Designing a minibinder against a SiaC family regulatory phosphoprotein

A helical phenylalanine, flanked by leucines, sat in the middle of the site on the target, a SiaC family regulatory phosphoprotein from an unclassified Ekhidna.

The target sequence, possibly one domain of the protein: MLNLILIKRITLLTTMKSVHSLEANLNEKLGIVIFHGWSEGCEVTTQYEEAIQSIRSYLDSSERLTVYFKFQFFDTHSLSYIFCIIKLLDTHHRQGKKVAVKWGWQSSTSIMKLMGEDFKELCDFPFEVFEQ

The starting binder, 66 residues long: MKRLKRKKKIILRIVIRVAAFEEEEEPPKKGGGPPPPPPPSNYLSILLYRIPKLLEEVLKIFKQED

Structure prediction before any mutation:
């Protein structure tokens, strides 16, 4: 009985941890970077700063980048970094580079679709809002 | 000028929407923030302090500079 309850807690924690953290992966060969998972708290600051620097360095020598935003959750702290990324893409778009955003949302979190449509309205470069 | 005013409206809408999303969705079960979500009456107070600062920060990011 206690072992089953403990196993359920461990499984829940493991599942939340695997979905719960921010993942930011730049694939230089494909020219994509994917932000996904749960983006919350001050713990994500270093990940965003590193990802932004990687994007900046990549775009210094490359002509295209597609950024995927596939958040399940993000907070107002993360919002500043998301805007920084969008502005960075806008700057390179004005230089003639082929930048784009793909913003994924899930039917379980339909407000994420509305956020994506709002961000799309801000951007002068290709910005797709898609259902995952 | 009118383009900037339109962008400010969109940015404000995003900021308000994310702040509401943050307060209404349960934080991640890892113990997301210091206190539980504040009472409903405190949501407006928190938003009124956080939104202007966040909006100002975001508008600096989006301000067009050569």
């Amino acid at each position: 009985m206690l072992n089953l309850i403990l196993i359920k807690r461990i499984t829940l924690l493991t599942t939340m941890k695997s979905v719960h953290s921010l993942e930011a992966n730049l694939n230089e060969k494909l020219g994509i970077v994917i932000f996904h998972g749960w983006s919350e708290g001050c713990e994500v600051t270093t990940q965003y700063e590193e990802a932004i620097q990687s994007i900046r360095s990549y775009l210094d020598s490359s002509e295209r980048l597609t950024v995927y935003f596939k958040f399940q959750f993000f907070d107002t702290h993360s919002l500043s970094y998301i805007f920084c990324i969008i502005k960075l893409l806008d700057t390179h778009h004005r230089q003639g580079k082929k930048v784009a955003v793909k913003w994924g949302w899930q039917s379980s979190t339909s407000i994420m679709k509305l956020m994506g449509e709002d961000f799309k309205e801000l951007c002068d470069f290709p910005f797709e809002v898609f259902e995952q | 000028m009118k383009r900037l005013k339109r962008k400010k409206k969109i940015i404000l809408r995003i900021v308000i929407r994310v702040a509401a999303f943050e307060e209404e969705e349960e934080p991640p079960k890892k113990g997301g923030g210091p206190p539980p979500p504040p009472p409903p009456s405190n949501y407006l107070s928190i938003l009124l302090y956080r939104i202007p600062k966040l909006l100002e920060e975001v508008l600096k990011i989006f301000k067009q500079e050569d």

All structures and binding outcomes here came from computation, and none was measured. That phenylalanine, target F83, met both binder helices, through I11 and I14 on the first and V58, I61 and F62 on the second. Each mutant was made from the best binder so far, the working design, and compared with it.

The first mutant was F21→N/R50→K. In the first helix, F21 lay against target F73, T109, I111, M112 and M115, while R50 in the second hydrogen-bonded to target T76. The predicted call was better, and both mutations were kept. N21 retained only I111 and M115, and K50 touched T76 without the hydrogen bond. Salt bridges appeared from binder K7 and D66 to target D124 and R94, respectively, and may have outweighed those losses.

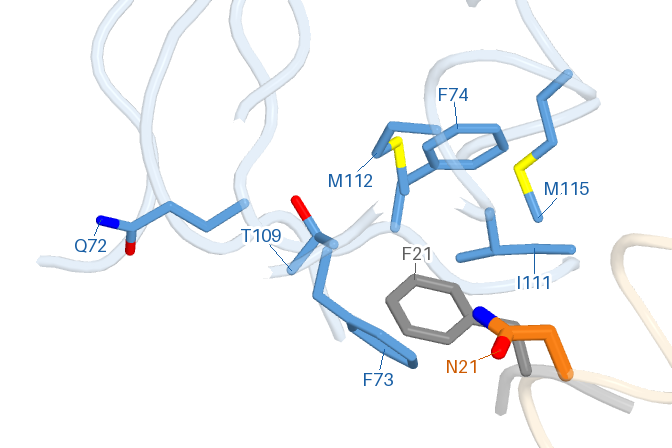
F21→N near target F73, I111 and M115, with the old side chain gray, the new one orange and target residues blue. The close-ups each come from a single predicted structure, whose polar contacts are dashed; the text goes by what most predictions agree on, which may be fewer bonds.

Next came I10→A/E22→K. I10 rested on target E121 and L122, and E22 sat beside target D75, hydrogen-bonding to T76 and its backbone. Predicted binding suffered, and the pair was dropped. No reliable pose emerged. Lysine might have seemed suited to the acidic D75, but it cannot accept hydrogen bonds as glutamate does, and alanine offers little packing surface. Either could have been responsible.

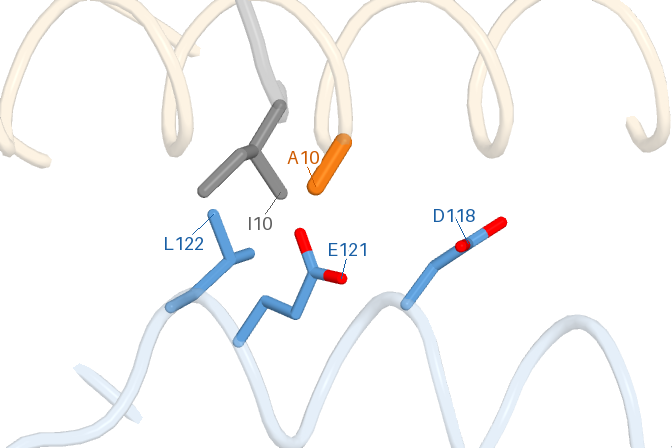
I10→A beside target D118, E121 and L122.

E57→D/F62→D altered the second helix, where E57 hydrogen-bonded to target S80 and F62 leaned on target F83 and L122. This was likely a poorer binder than the working design, by prediction. The pose shifted, and neither aspartate held a lasting contact. Shorter reach at 57, or a charge replacing an aromatic ring beside hydrophobic residues, could explain it.

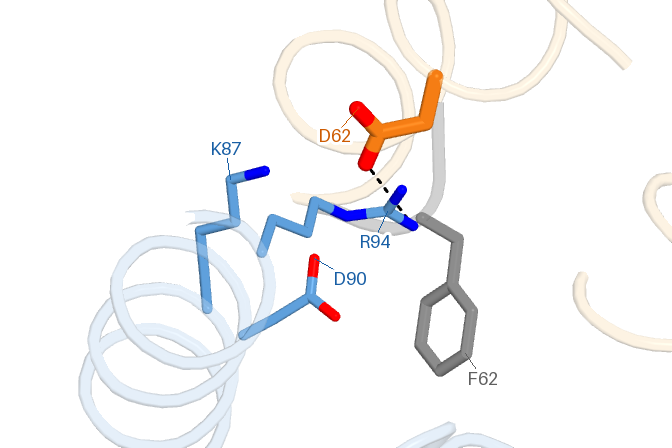
F62→D near target K87, D90 and R94, with the old binder superposed on the new pose.

In I14→Y/P27→N, the original isoleucine nestled among target L79, F83, D118 and F119, while the loop proline grazed target W38 and E40. The computed verdict was far worse. The binder could not be placed with confidence. I suspect tyrosine was too bulky for that niche, although the loop mutation may have contributed.

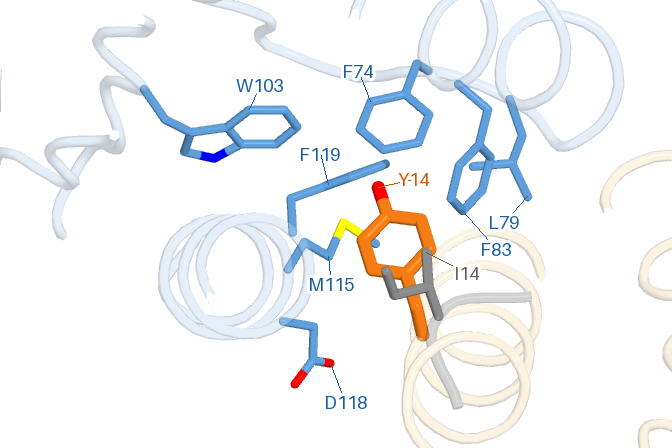
I14→Y among target L79, F83, D118 and F119.

D66→N neutralized the terminal side chain that paired with target R94. Modelled binding was essentially unaffected, and D66 stayed. Asparagine only brushed R94, suggesting that this salt bridge was worth little, as is common at flexible chain ends.

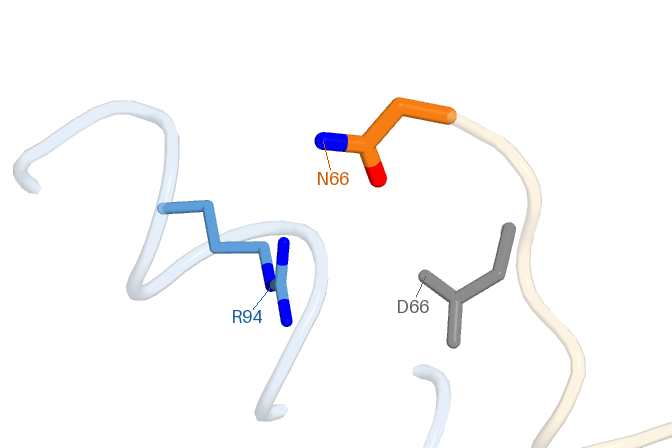
D66→N beside target R94, with the old binder superposed on the new pose.

K29→R/L55→Y changed a loop residue and a second-helix residue, neither in steady contact with the target. The prediction was a far better binder, and it became the working design. The new side chains also stayed off the target, but contacts formed between binder I10 and target D118, binder V58 and target L79, and binder I61 and target S80. Binder K7 no longer sat near the like-charged target R94, though binder R13 lost its bridge to target E121. The helices may have settled differently, but the contacts did not clearly explain so large a gain.

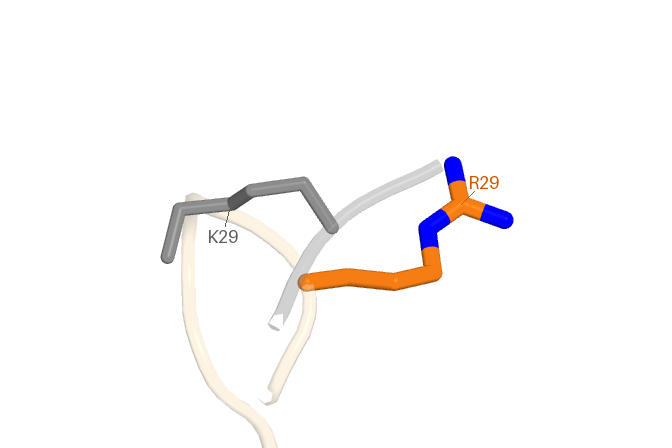
K29→R, with no target residue near enough to draw.

I11→L/A19→V followed in the first helix, where I11 touched target F83 and L122 and A19 just reached target T76. The computed call was no real difference, so neither was kept. Leucine held the same partners, apparently an adequate hydrophobic substitute, and valine sat more fully against T76 without evident benefit.

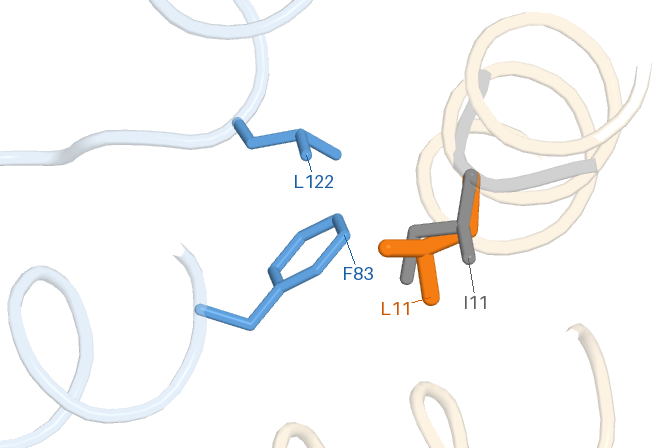
I11→L beside target F83 and L122.

I10→M/E26→Q replaced an isoleucine now spanning target D118, E121 and L122, and a loop glutamate with no stable partner. Binding was predicted to suffer. Methionine kept only E121, glutamine skimmed target W38, F73 and I111, and binder R6 lost its salt bridge to E121. A compact, branched side chain may fit position 10 better than a flexible one.

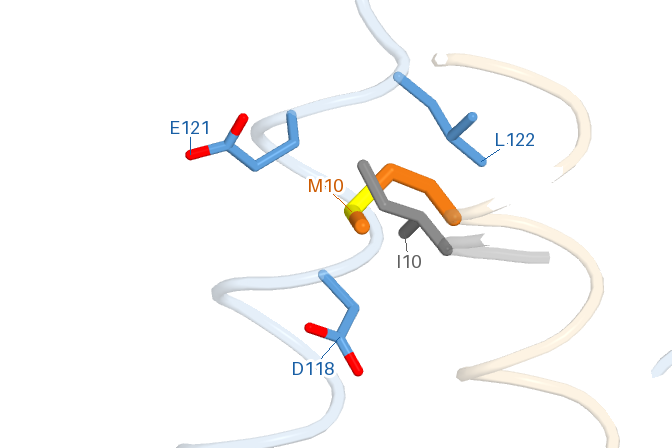
I10→M beside target D118, E121 and L122.

E22→S/E57→D shortened the glutamates that hydrogen-bonded to target T76 and S80, respectively. The mutant was expected to bind more poorly than the working design. S22 touched only target D75, and D57 again found no partner. Both positions probably needed glutamate's reach, though neither was changed alone.

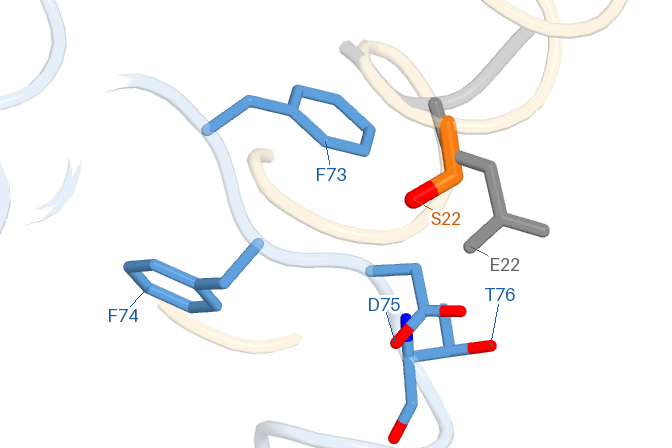
E22→S near target F73, F74, D75 and T76.

Q64→N shortened a tail residue whose backbone hydrogen-bonded to target K87. The predicted call was worse. That bond disappeared, as did the contact of binder V58 with target L79, while binder I61 and E65 came against K87. Since the lost bond involved the backbone, the side chain presumably acted through the tail's conformation.

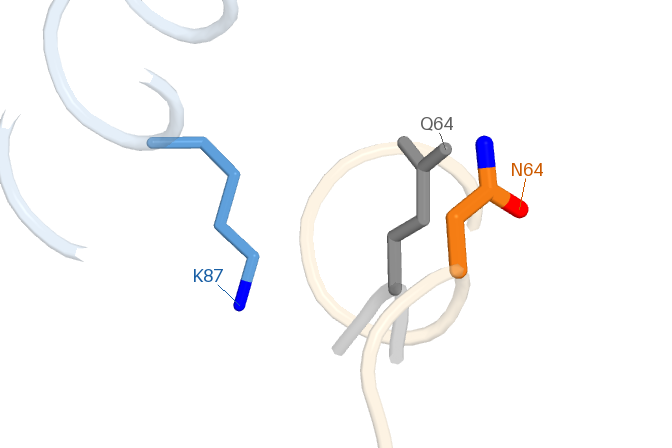
Q64→N beside target K87.

Y43→I changed a second-helix residue that made no sustained contact with the target. Predicted binding was about the same, and tyrosine stayed. Isoleucine made none either, consistent with a position outside the interface.

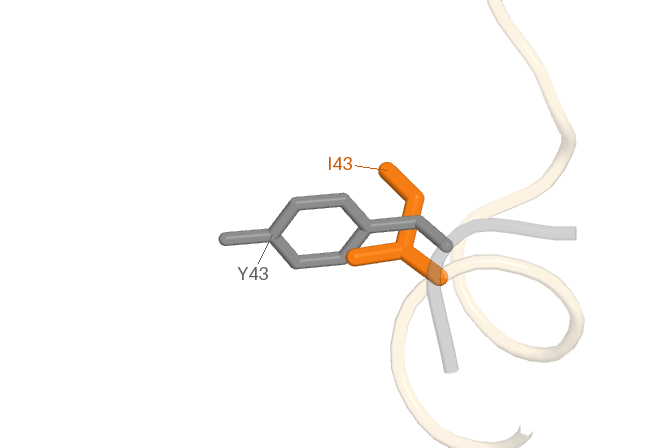
Y43→I, with no target residue within drawing range.

K63→F changed another residue without a steady target partner, at the end of the second helix. It was computed to be a better binder and was carried forward. F63 did not engage the target itself, but neighboring F62 gained target F83 and L122, and binder D66 paired with target K87, while binder V58 left target L79. The benefit was probably indirect, through a repositioned helix end.

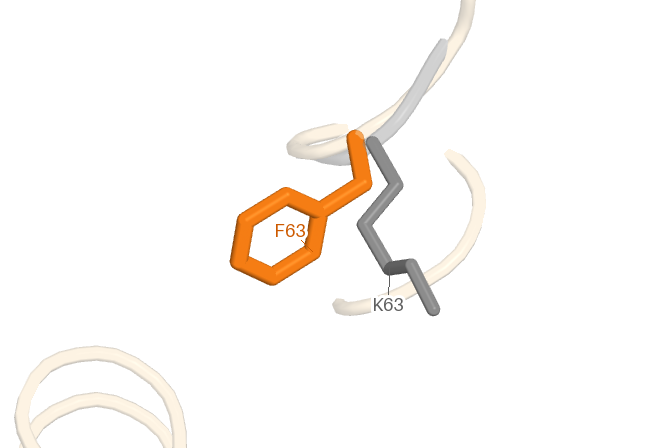
K63→F, with no target residue close enough to show.

I11→L/V15→I revisited the isoleucine on target F83 and L122, together with a first-helix valine that grazed target L79. The modelled verdict was far worse. L11 kept its partners and I15 pressed against L79, but binder L54 lost L79, binder P28 lost target W38, and binder Q64 lost its bond to target K87. Because L11 had been tolerated in an earlier pairing, crowding by I15 seemed the likelier cause.

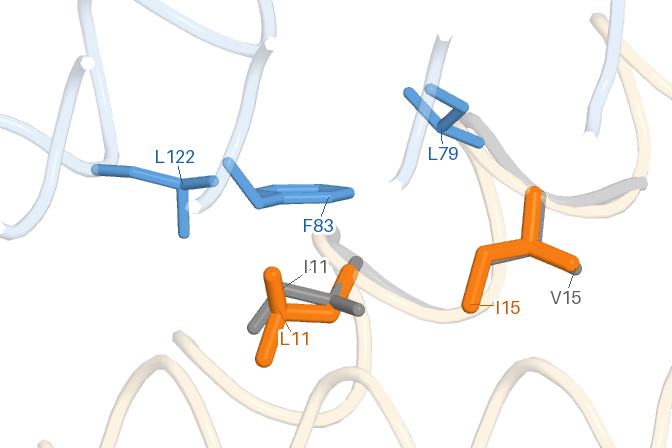
I11→L/V15→I beside target L79, F83 and L122.

P35→E put a charge at a loop position with no persistent target contact. Computed binding was largely unaffected, and proline stayed. Glutamate found no partner, and binder P28 came off target W38, which suggested that contact was dispensable.

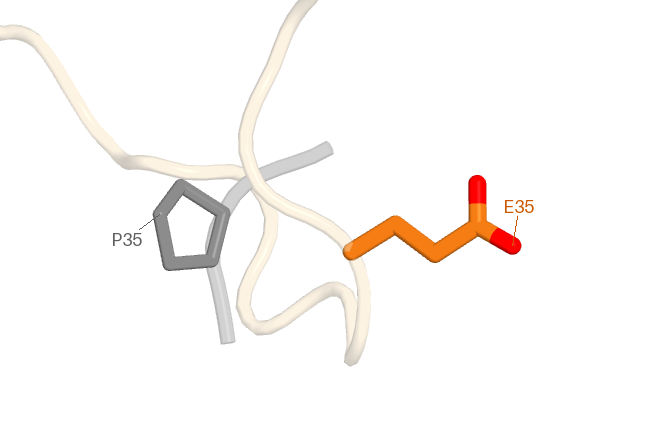
P35→E, with the old binder superposed on the new pose and no target residue near enough to draw.

V15→I/V18→A changed the valine at the edge of target L79 and another seated among target F74, D75, T76, L79 and M115. The prediction was a poorer binder than the working design. Alanine scarcely reached that pocket, and once more I15 met L79 while binder L54 lost it. An underfilled pocket, crowding at 15, or both could account for this.

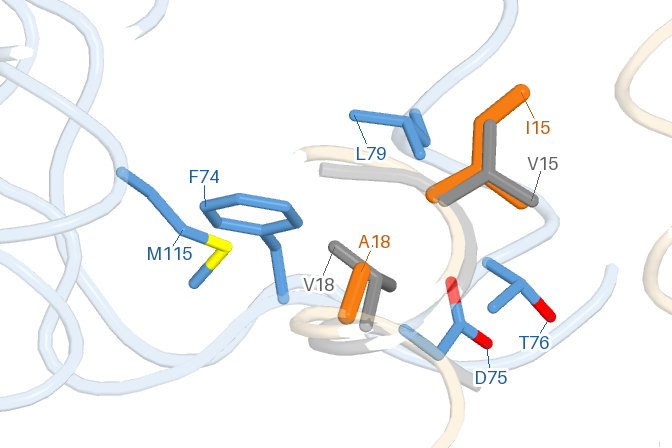
V15→I/V18→A among target F74, D75, T76, L79 and M115.

K7→R replaced a first-helix lysine that lay against target L122 and hydrogen-bonded to its backbone. The predicted call was no difference, and lysine stayed. Arginine preserved both interactions and added a salt bridge to target D124, perhaps too exposed to solvent to matter.

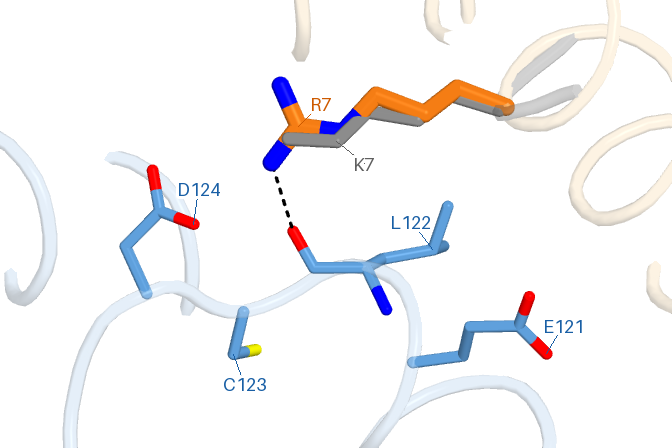
K7→R near target E121, L122, C123 and D124.

The best design therefore carried F21→N/K29→R/R50→K/L55→Y/K63→F. Its interface was modelled with confidence, and it was predicted to bind far better than the start.

Its sequence: MKRLKRKKKIILRIVIRVAANEEEEEPPRKGGGPPPPPPPSNYLSILLYKIPKLYEEVLKIFFQED

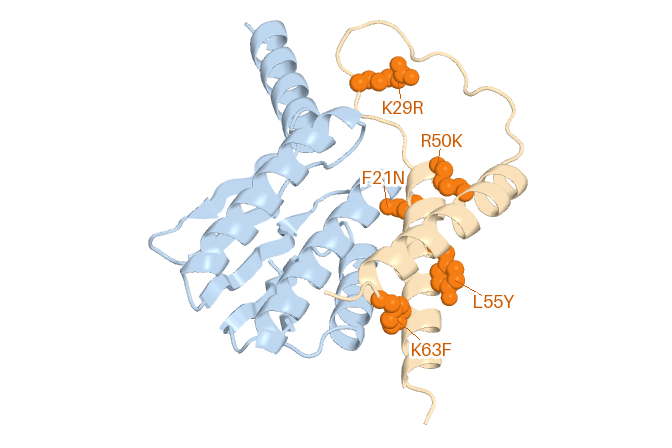
The final complex, with the target pale blue, the binder pale orange and side chains that differ from the start as orange spheres.

For this target, the predictions favored a closely fitted hydrophobic face: binder I10, I11, I14 and V18 over target L79, F83, M115, F119 and L122, with binder L54, V58, I61 and F62 completing the cover around L79 and F83. Around it, they favored glutamates at binder 22 and 57 reaching target T76 and S80, and glutamine at 64 with its backbone on target K87. Binder R6, R13 and R17 paired with target E121 or D118 but were never varied. Gains came with mutations at the rim or off the interface, including aromatics at 55 and 63, though only F63 was tested alone. Adding or removing a peripheral salt bridge changed little. With the caution that most were tested in pairs, the binder changes to avoid were more bulk at 14 or 15, alanine or methionine at 10, aspartate at 62, lysine at 22, and shorter side chains at 18, 22, 57 or 64.